Side-chain swaps in a minibinder against an Acinetobacter chinensis DUF4265 protein

A binder at this site must cover nonpolar side chains on strands and loops while accommodating the charged and polar groups scattered among them. Burying a greasy surface is generally favorable, but taking water away from a polar group is costly unless a new partner replaces it. The target is a DUF4265 domain-containing protein from Acinetobacter chinensis, and the binder is a helical miniprotein of 76 residues.

Target sequence: MIYHKVGVNYINLDNEDDYEWLVCVKNDQNSYKVKSLPFFINHFALDDIITVNINDISGVYICGERIQSSGSSIIRIIFYNLTTDFIDSVINYLDSLGCTCGSMAKHFYSINIPENVDYQSLEKYMNSFYISNLEYSEGCISDKHWSDMKKI

Starting binder sequence: GRQGMSREFRRNLREVLKRVFKREFGEEIYERFADARDNGESEEEILEELIEALREKGFSENSEAQLDFMIRVLVS

Folding the sequences together gives this model.
């Protein structure tokens, strides 16, 4: 596997333009698949297929457009309740649903929610927590998961 | 209105990550980070400088990836 770092523009924690770098693999001619969890951007989820623009001089890969959604969605979690048992209970449950959970800094997680997970149920689960324990923020939400939220 | 991180969420995250940085790497490393940032050093320059400092303190190579992430978030 040949991995490429692809830059995605976003507004950083100081409210300035910045880039988040995702690990991608070549999919077909001129298309790439997202293989790392996005922590800040709202553009992509795992396994989305994107185009890439390559700077002729620097050789830097910058994201273009999404060609195909994987059907996955992304949320990010800040844990305020720092007990290992609490964090593990949440992450193990999400993992049991088939989510991919990752953290590069303790107490901050990015969660990829695969297409087959019912997002209405996931949303109810996440909203069941007091804000003193955790907060979550939505990134990319797939059309399928938007549809889940509209079911009665 | 559910797309992306709100300004309040980003502020809370920055404060949490600052505390995590200090807890994981220590106050001395954080102060060196803050000084380098305030002097306008690039993320790459800061990372190289702090990796050297971490190696002097006996931190593992696995800590370098965490440091890189934390620098990118807290510089930005």
């Amino acid at each position: 596997m040949i991995y490429h770092k692809v830059g995605v523009n976003y507004i950083n924690l100081d409210n300035e333009d910045d880039y988040e770098w995702l690990v991608c693999v070549k999919n077909d001619q001129n298309s790439y698949k997202v293989k790392s969890l996005p922590f800040f951007i709202n553009h992509f989820a795992l396994d989305d297929i994107i185009t890439v623009n390559i700077n002729d001089i620097s050789g830097v890969y910058i994201c273009g457009e999404r060609i195909q959604s994987s059907g996955s969605s992304i949320i990010r979690i800040i844990f305020y309740n720092l007990t290992t048992d609490f964090i593990d209970s949440v992450i193990n449950y999400l993992d049991s649903l088939g989510c991919t959970c990752g953290s590069m800094a303790k107490h901050f997680y990015s969660i990829n929610i695969p297409e087959n997970v019912d997002y209405q149920s996931l949303e109810k689960y996440m909203n069941s927590f007091y804000i003193s324990n955790l907060e979550y923020s939505e990134g990319c939400i797939s059309d399928k998961h938007w549809s889940d939220m509209k079911k009665i | 209105g559910r797309q992306g991180m709100s300004r309040e969420f980003r502020r809370n995250l920055r404060e949490v990550l600052k505390r995590v940085f200090k807890r994981e790497f220590g106050e001395e490393i954080y102060e060196r980070f803050a000084d380098a940032r305030d002097n306008g050093e690039s993320e790459e320059e800061i990372l190289e400088e702090l990796i050297e400092a971490l190696r002097e303190k006996g931190f593992s190579e696995n800590s370098e990836a965490q440091l890189d992430f934390m620098i990118r978030v807290l510089v930005s």

All structures and binding effects described here are computed, not measured, and reflect a predictive model's judgment of the interface. The starting design meets the target mainly through its N-terminal loop, helix 1 and helix 4. Each candidate makes one swap in the current lead, the best design so far, and is compared with it.

Arg2Lys changes a residue in the binder's N-terminal loop that forms salt bridges with target Glu123 and Glu138 and lies against target Met149. The modelled interaction gets weaker, and the starting design remains the current lead. Lys2 finds no lasting partner, which suggests that positive charge alone cannot replace the reach and broad hydrogen-bonding edge of arginine's guanidinium group.

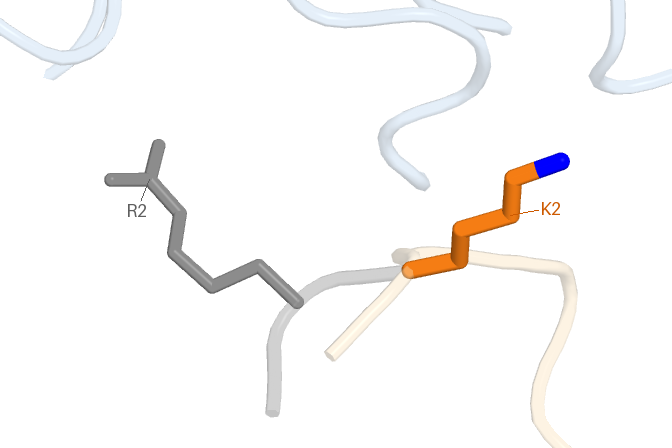
Arg2Lys with the old binder laid onto the new pose, old side chain gray and new orange; target residues, blue in close-ups, are too distant to be drawn here. Dashes in these pictures mark polar contacts in a single prediction; only those that persist from model to model count as bonds in the text.

Asn12Arg lies in binder helix 1, where the asparagine hydrogen-bonds to target Tyr80 and Glu135 and rests against the tyrosine. The predicted effect is negative, so the swap is dropped. Arg12 forms a salt bridge with Glu135 but leaves Tyr80, the pose shifts, and binder Arg2 loses its salt bridges. The longer side chain probably gains its ion pair at the expense of the surrounding fit.

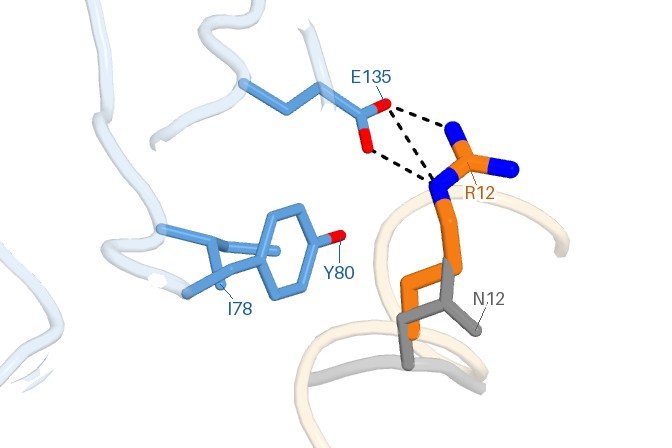
Asn12Arg beside target Ile78, Tyr80 and Glu135.

Arg2Gln puts a neutral amide in place of the binder arginine that pairs with target Glu123 and Glu138. This swap is predicted to diminish binding greatly and is not kept. The candidate cannot be placed reliably on the target, plausibly because glutamine has neither the charge nor the length to span these carboxylates.

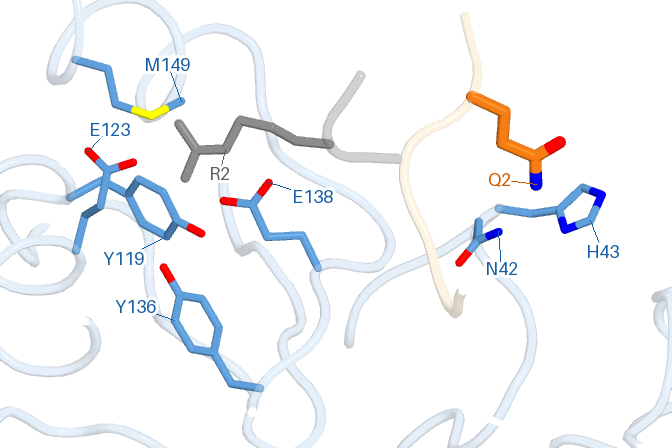
Arg2Gln laid onto the earlier pose, among target residues including Glu123, Tyr136, Glu138 and Met149.

Phe69Gly removes a ring in binder helix 4 that nestles among target Phe39, Phe40, Met104, Ala105 and Phe108. The modelled interaction is essentially unchanged, and the current lead keeps phenylalanine. Gly69 only grazes Met104. Elsewhere, binder Met5 and Arg7 gain hydrogen bonds to the target while some helix 1 contacts lapse. The gains may offset the losses, but the contacts do not clearly explain why so large a ring can be spared.

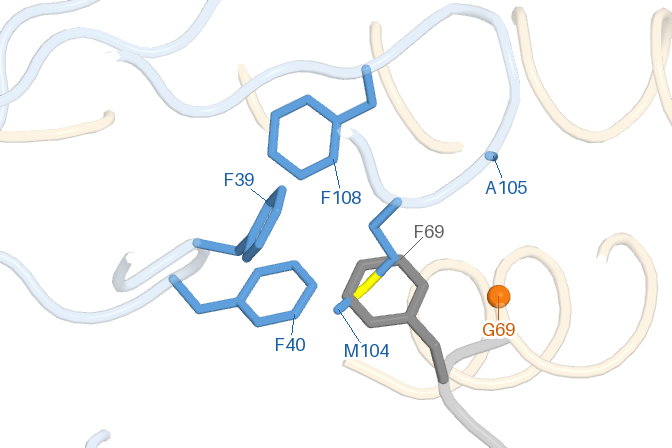
Phe69Gly with target Phe39, Phe40, Met104, Ala105 and Phe108.

Arg2Ile substitutes a branched hydrocarbon for the binder's link to target Glu123, Glu138 and Met149. Its predicted effect is negative, and arginine stays. Ile2 instead touches target His43 and makes a main-chain hydrogen bond with target Ile11, while binder Gly4 loses its bonds to target Ser137 and Glu138. Without the arginine, the loop appears to settle into a less favorable position.

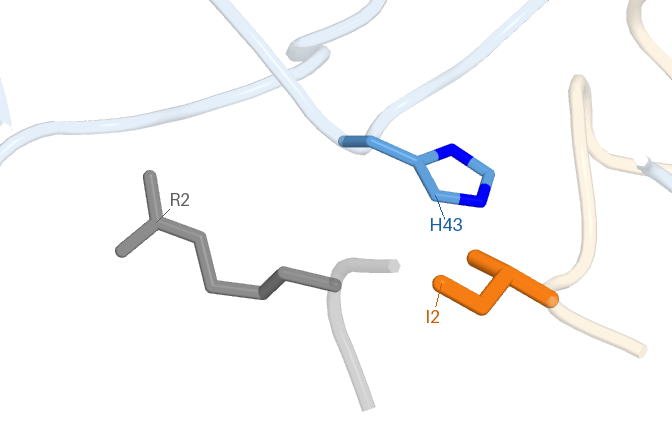
Arg2Ile near target His43, with the old binder laid onto the new pose.

Gln3Asn shortens a binder loop residue that only brushes target Glu138. The modelled interaction gets weaker, and the candidate is set aside. Asn3 has no persistent target contact, and binder Val73 loses touch with target Leu13. These small changes offer no clear explanation.

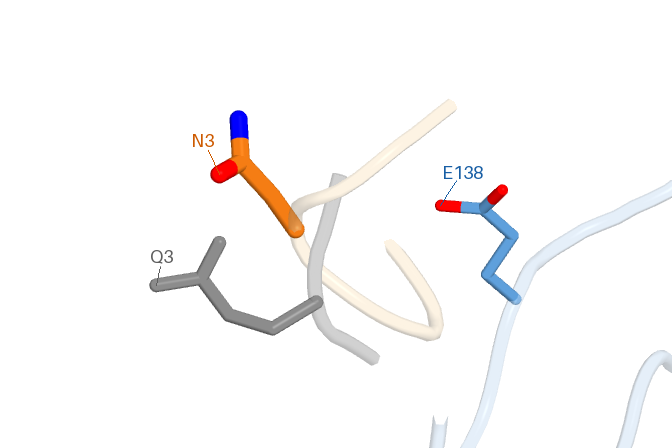
Gln3Asn beside target Glu138.

Gly1Ser adds a small polar side chain at the binder's N-terminus, where glycine has no regular partner on the target. The swap is predicted to boost binding, and this candidate becomes the current lead. Ser1 is equally unengaged, so contacts do not account for the gain. Serine might restrict the motion of the loop next to binder Arg2.

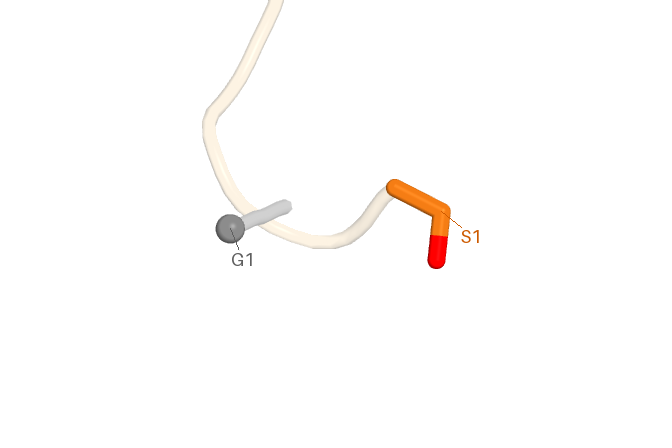
Gly1Ser with the old binder laid onto the new pose and no target residue near enough to draw.

Met70Ile alters a residue in binder helix 4 that makes only glancing contact with target Ala105 in the current lead. The predicted effect is positive, and the swap is carried forward with Gly1Ser. Ile70 sits against Ala105, while binder Gln66 gains contact with the same alanine and a hydrogen bond to the backbone of target Lys106. A less flexible, branched side chain may seat the helix better against this target loop.

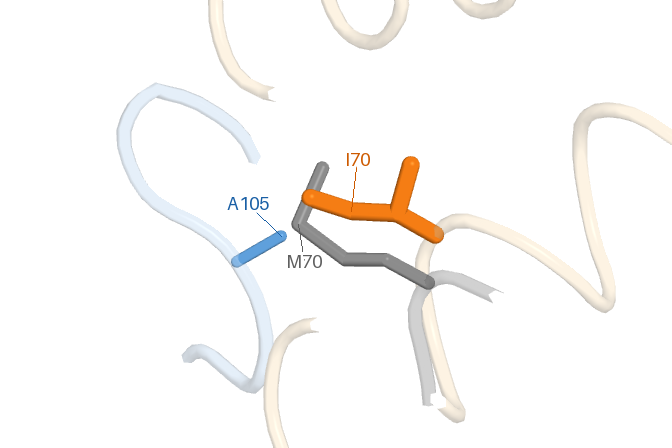
Met70Ile beside target Ala105.

Glu24Tyr replaces a carboxylate in binder helix 1 that lies along target Lys106 and forms a salt bridge with it. The modelled interaction gets much weaker, leaving the current lead unchanged. No dependable binding arrangement emerges. Loss of the charge pair is a likely cause, although the bulk of the ring could also contribute.

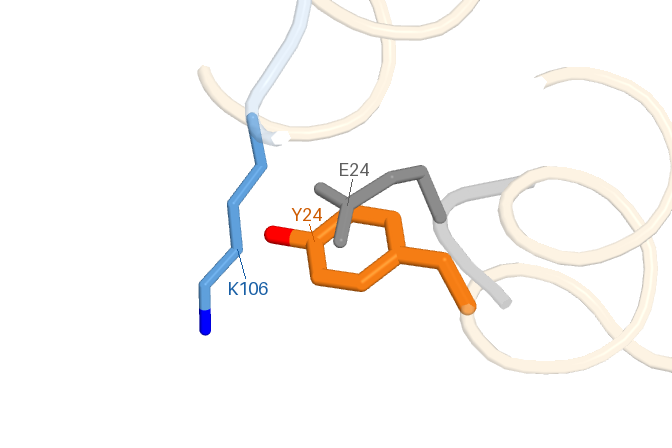
Glu24Tyr beside target Lys106.

Phe9Tyr adds a hydroxyl to a ring in binder helix 1 that is surrounded by target Arg76, Ile78, Glu135, Tyr136 and Ser137. The predicted effect is strongly negative, and phenylalanine is retained. The binder's position becomes too uncertain to assign contacts. This patch of strands may offer the hydroxyl neither room nor a well-placed hydrogen-bond partner.

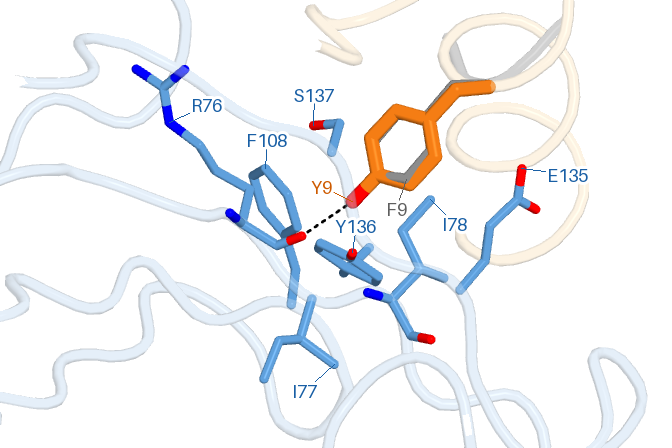
Phe9Tyr among target Arg76, Ile77, Ile78, Phe108, Glu135, Tyr136 and Ser137.

Asn62Gln lengthens a side chain in binder helix 4 that has no sustained contact with the target. It is predicted to diminish binding sharply and is discarded. Gln62 skims target Ser103 and Met104, and the pose shifts: binder Arg10 gains hydrogen bonds to target Ile11, Asn12 and Asn15, while binder Asn12 leaves target Tyr80 and binder Val20 leaves target Lys106. The penalty may come from this repositioning, though the contacts do not explain its size.

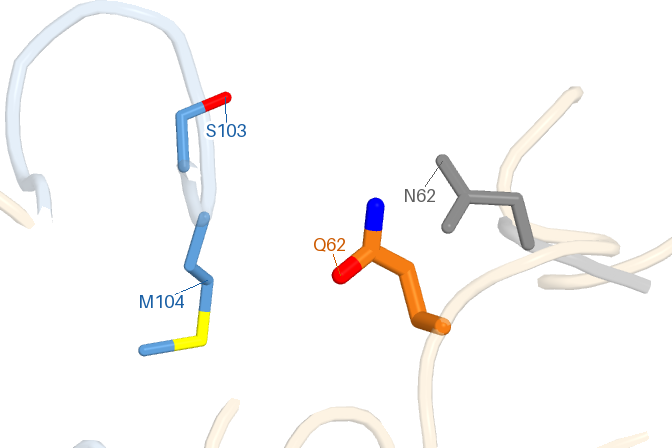
Asn62Gln near target Ser103 and Met104, with the old binder laid onto the new pose.

Arg14Asn shortens and neutralizes a residue in binder helix 1 that leans on target Leu13. The modelled interaction gets weaker, so arginine stays. Asn14 scarcely reaches the leucine, and although binder Arg7 and Arg10 gain contacts, binder Asn12 parts from target Tyr80. Arginine's long stem probably covers the leucine better, and its charge may suit target Asp14, its salt-bridge partner in the starting design.

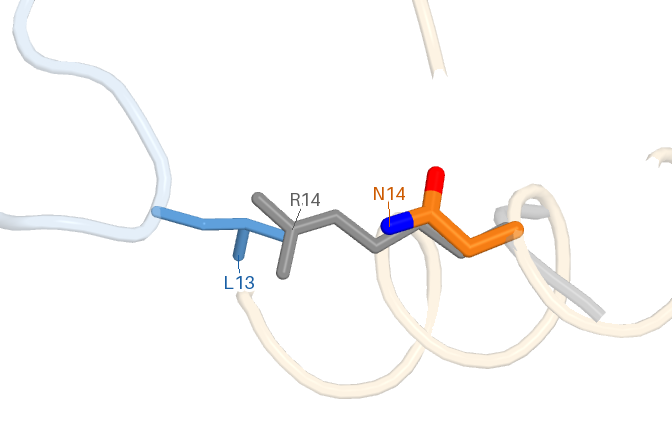
Arg14Asn beside target Leu13.

Leu13Asn changes the binder's own Leu13, which projects from helix 1 onto target Ile78 and Phe108. The predicted effect is large and negative, and the swap is dropped. No reliable complex is obtained. Asparagine is close to leucine in size, so the likely problem is a polar amide facing side chains that cannot satisfy its hydrogen bonds.

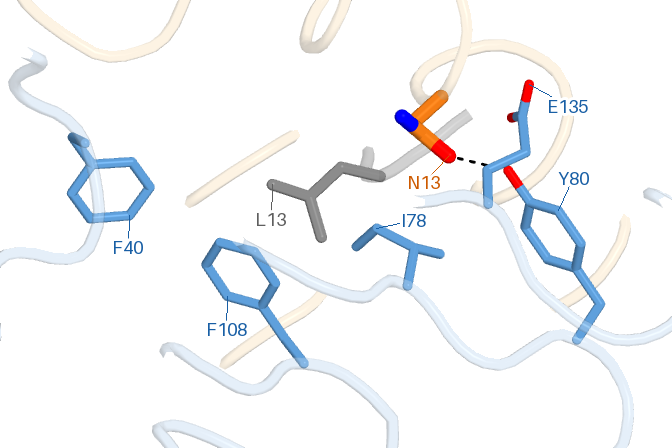
Leu13Asn with target Phe40, Ile78, Tyr80, Phe108 and Glu135.

Glu24Met exchanges the binder's salt-bridge partner for target Lys106 for a flexible, uncharged side chain. This swap is predicted to diminish binding severely and is not adopted. The candidate has no well-defined placement on the target. Since methionine and tyrosine fare alike despite their different shapes, the missing carboxylate is the simplest shared explanation.

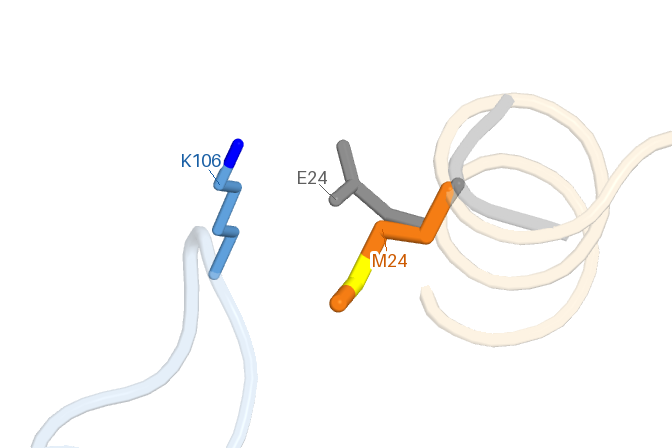
Glu24Met laid onto the earlier pose, beside target Lys106.

Asn12Arg recurs, now in the Gly1Ser + Met70Ile background, where the binder asparagine still hydrogen-bonds to target Tyr80 and Glu135. The modelled interaction again gets weaker, and the current lead stands. Arg12 pairs with Glu135 but gives up Tyr80, and binder Arg2, Val20 and Phe69 each lose some packing. In both backgrounds, a compact amide linking the tyrosine and glutamate seems to fit better than a long cation.

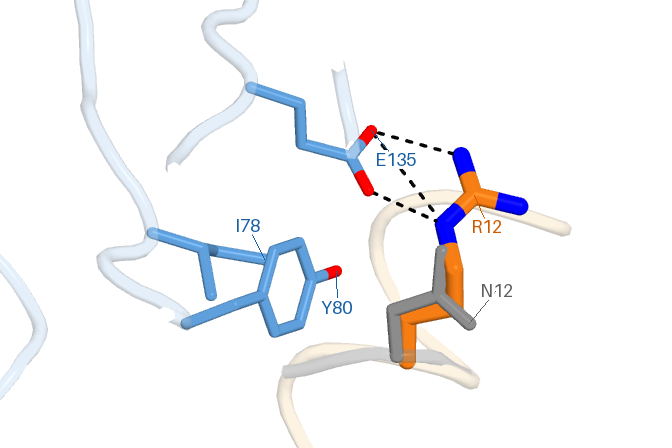
Asn12Arg with target Ile78, Tyr80 and Glu135.

Val20Glu introduces a carboxylate in binder helix 1, where valine rests against target Lys106 and His107. The modelled interaction gets stronger, and the swap joins the current lead. Glu20 lies along target Ala105, Lys106 and His107, hydrogen-bonding to the backbone of the latter two and to the histidine side chain. Binder Gln3, Phe9 and Val16 gain packing, while binder Gln66 loses its hold on this loop. Glutamate probably helps because its stem preserves nonpolar contact while its tip accepts hydrogen bonds that valine cannot.

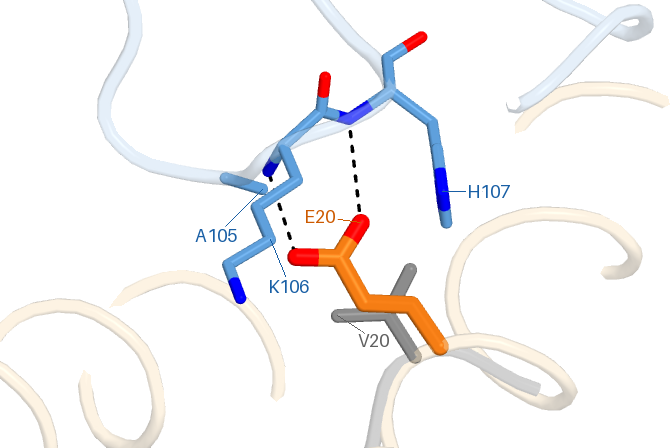
Val20Glu with target Ala105, Lys106 and His107.

Gln66His places a ring in binder helix 4, where glutamine now only brushes target Met104, Ala105 and Lys106. The predicted effect is negative, and glutamine is kept. His66 settles against Ala105, but binder Glu20 loses its packing against target His107. The rigid ring may disturb the way helix 1 meets the same loop.

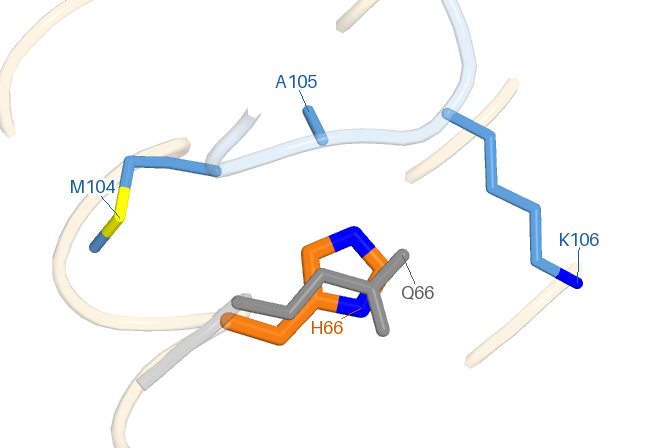
Gln66His with target Met104, Ala105 and Lys106.

Val73Ile adds one carbon to a side chain in binder helix 4 that touches target Phe40. The swap is predicted to diminish binding and is not carried forward. Ile73 keeps Phe40 and also reaches target Leu13, but binder Phe9 loses contact with target Phe108. The added bulk may ease helix 1 away from its preferred fit.

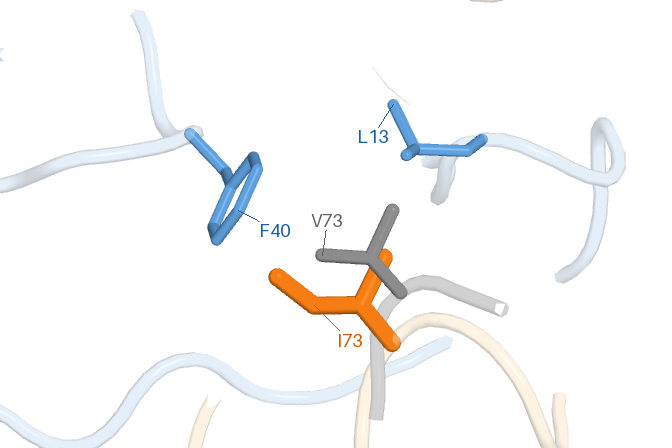
Val73Ile with target Leu13 and Phe40.

The best design overall is Gly1Ser + Met70Ile + Val20Glu. Its modelled interaction is far stronger than that of the starting design, and its interface is predicted with confidence.

Final binder sequence: SRQGMSREFRRNLREVLKREFKREFGEEIYERFADARDNGESEEEILEELIEALREKGFSENSEAQLDFIIRVLVS

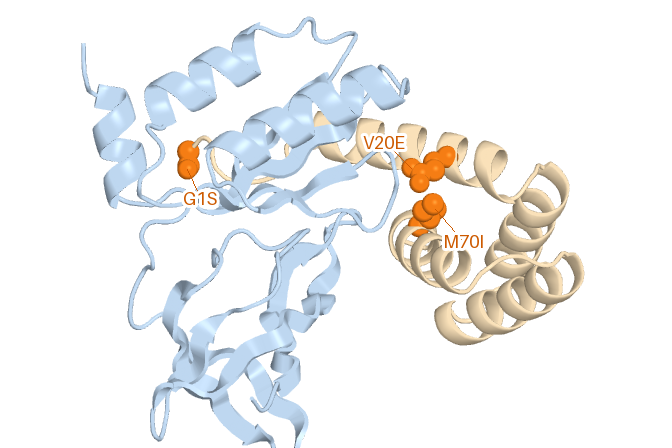
The whole final complex, with the target pale blue, the binder pale orange and the side chains that differ from the start as orange spheres.

The predictions favor a nonpolar center on binder helix 1, flanked by well-matched polar groups. Binder Phe9, Leu13 and Val16 cover the surface around target Ile78 and Phe108, and added polarity at position 9 or 13 carries a heavy predicted cost. Arginine is preferred at binder position 2, facing target Glu123 and Glu138, with binder Gly4 adding backbone hydrogen bonds nearby. The target loop from Ala105 to His107 is best served by glutamates at binder positions 20 and 24, the former for hydrogen bonds and the latter for a salt bridge. A short amide at binder position 12 suits target Tyr80 and Glu135, and arginine at position 14 suits target Leu13 and Asp14.

On binder helix 4, the predictions favor valine at position 73 and isoleucine at 70, although Ile70 is not among the final design's main contacts. Binder Phe69 touches the target extensively yet appears dispensable in the starting background, whereas Ser1 is favored without any lasting contact. The predictions argue against replacing binder Arg2, neutralizing Glu24, shortening Gln3 or Arg14, and introducing the larger side chains tried at positions 12, 62, 66 and 73, where a new local contact comes with losses elsewhere in the interface.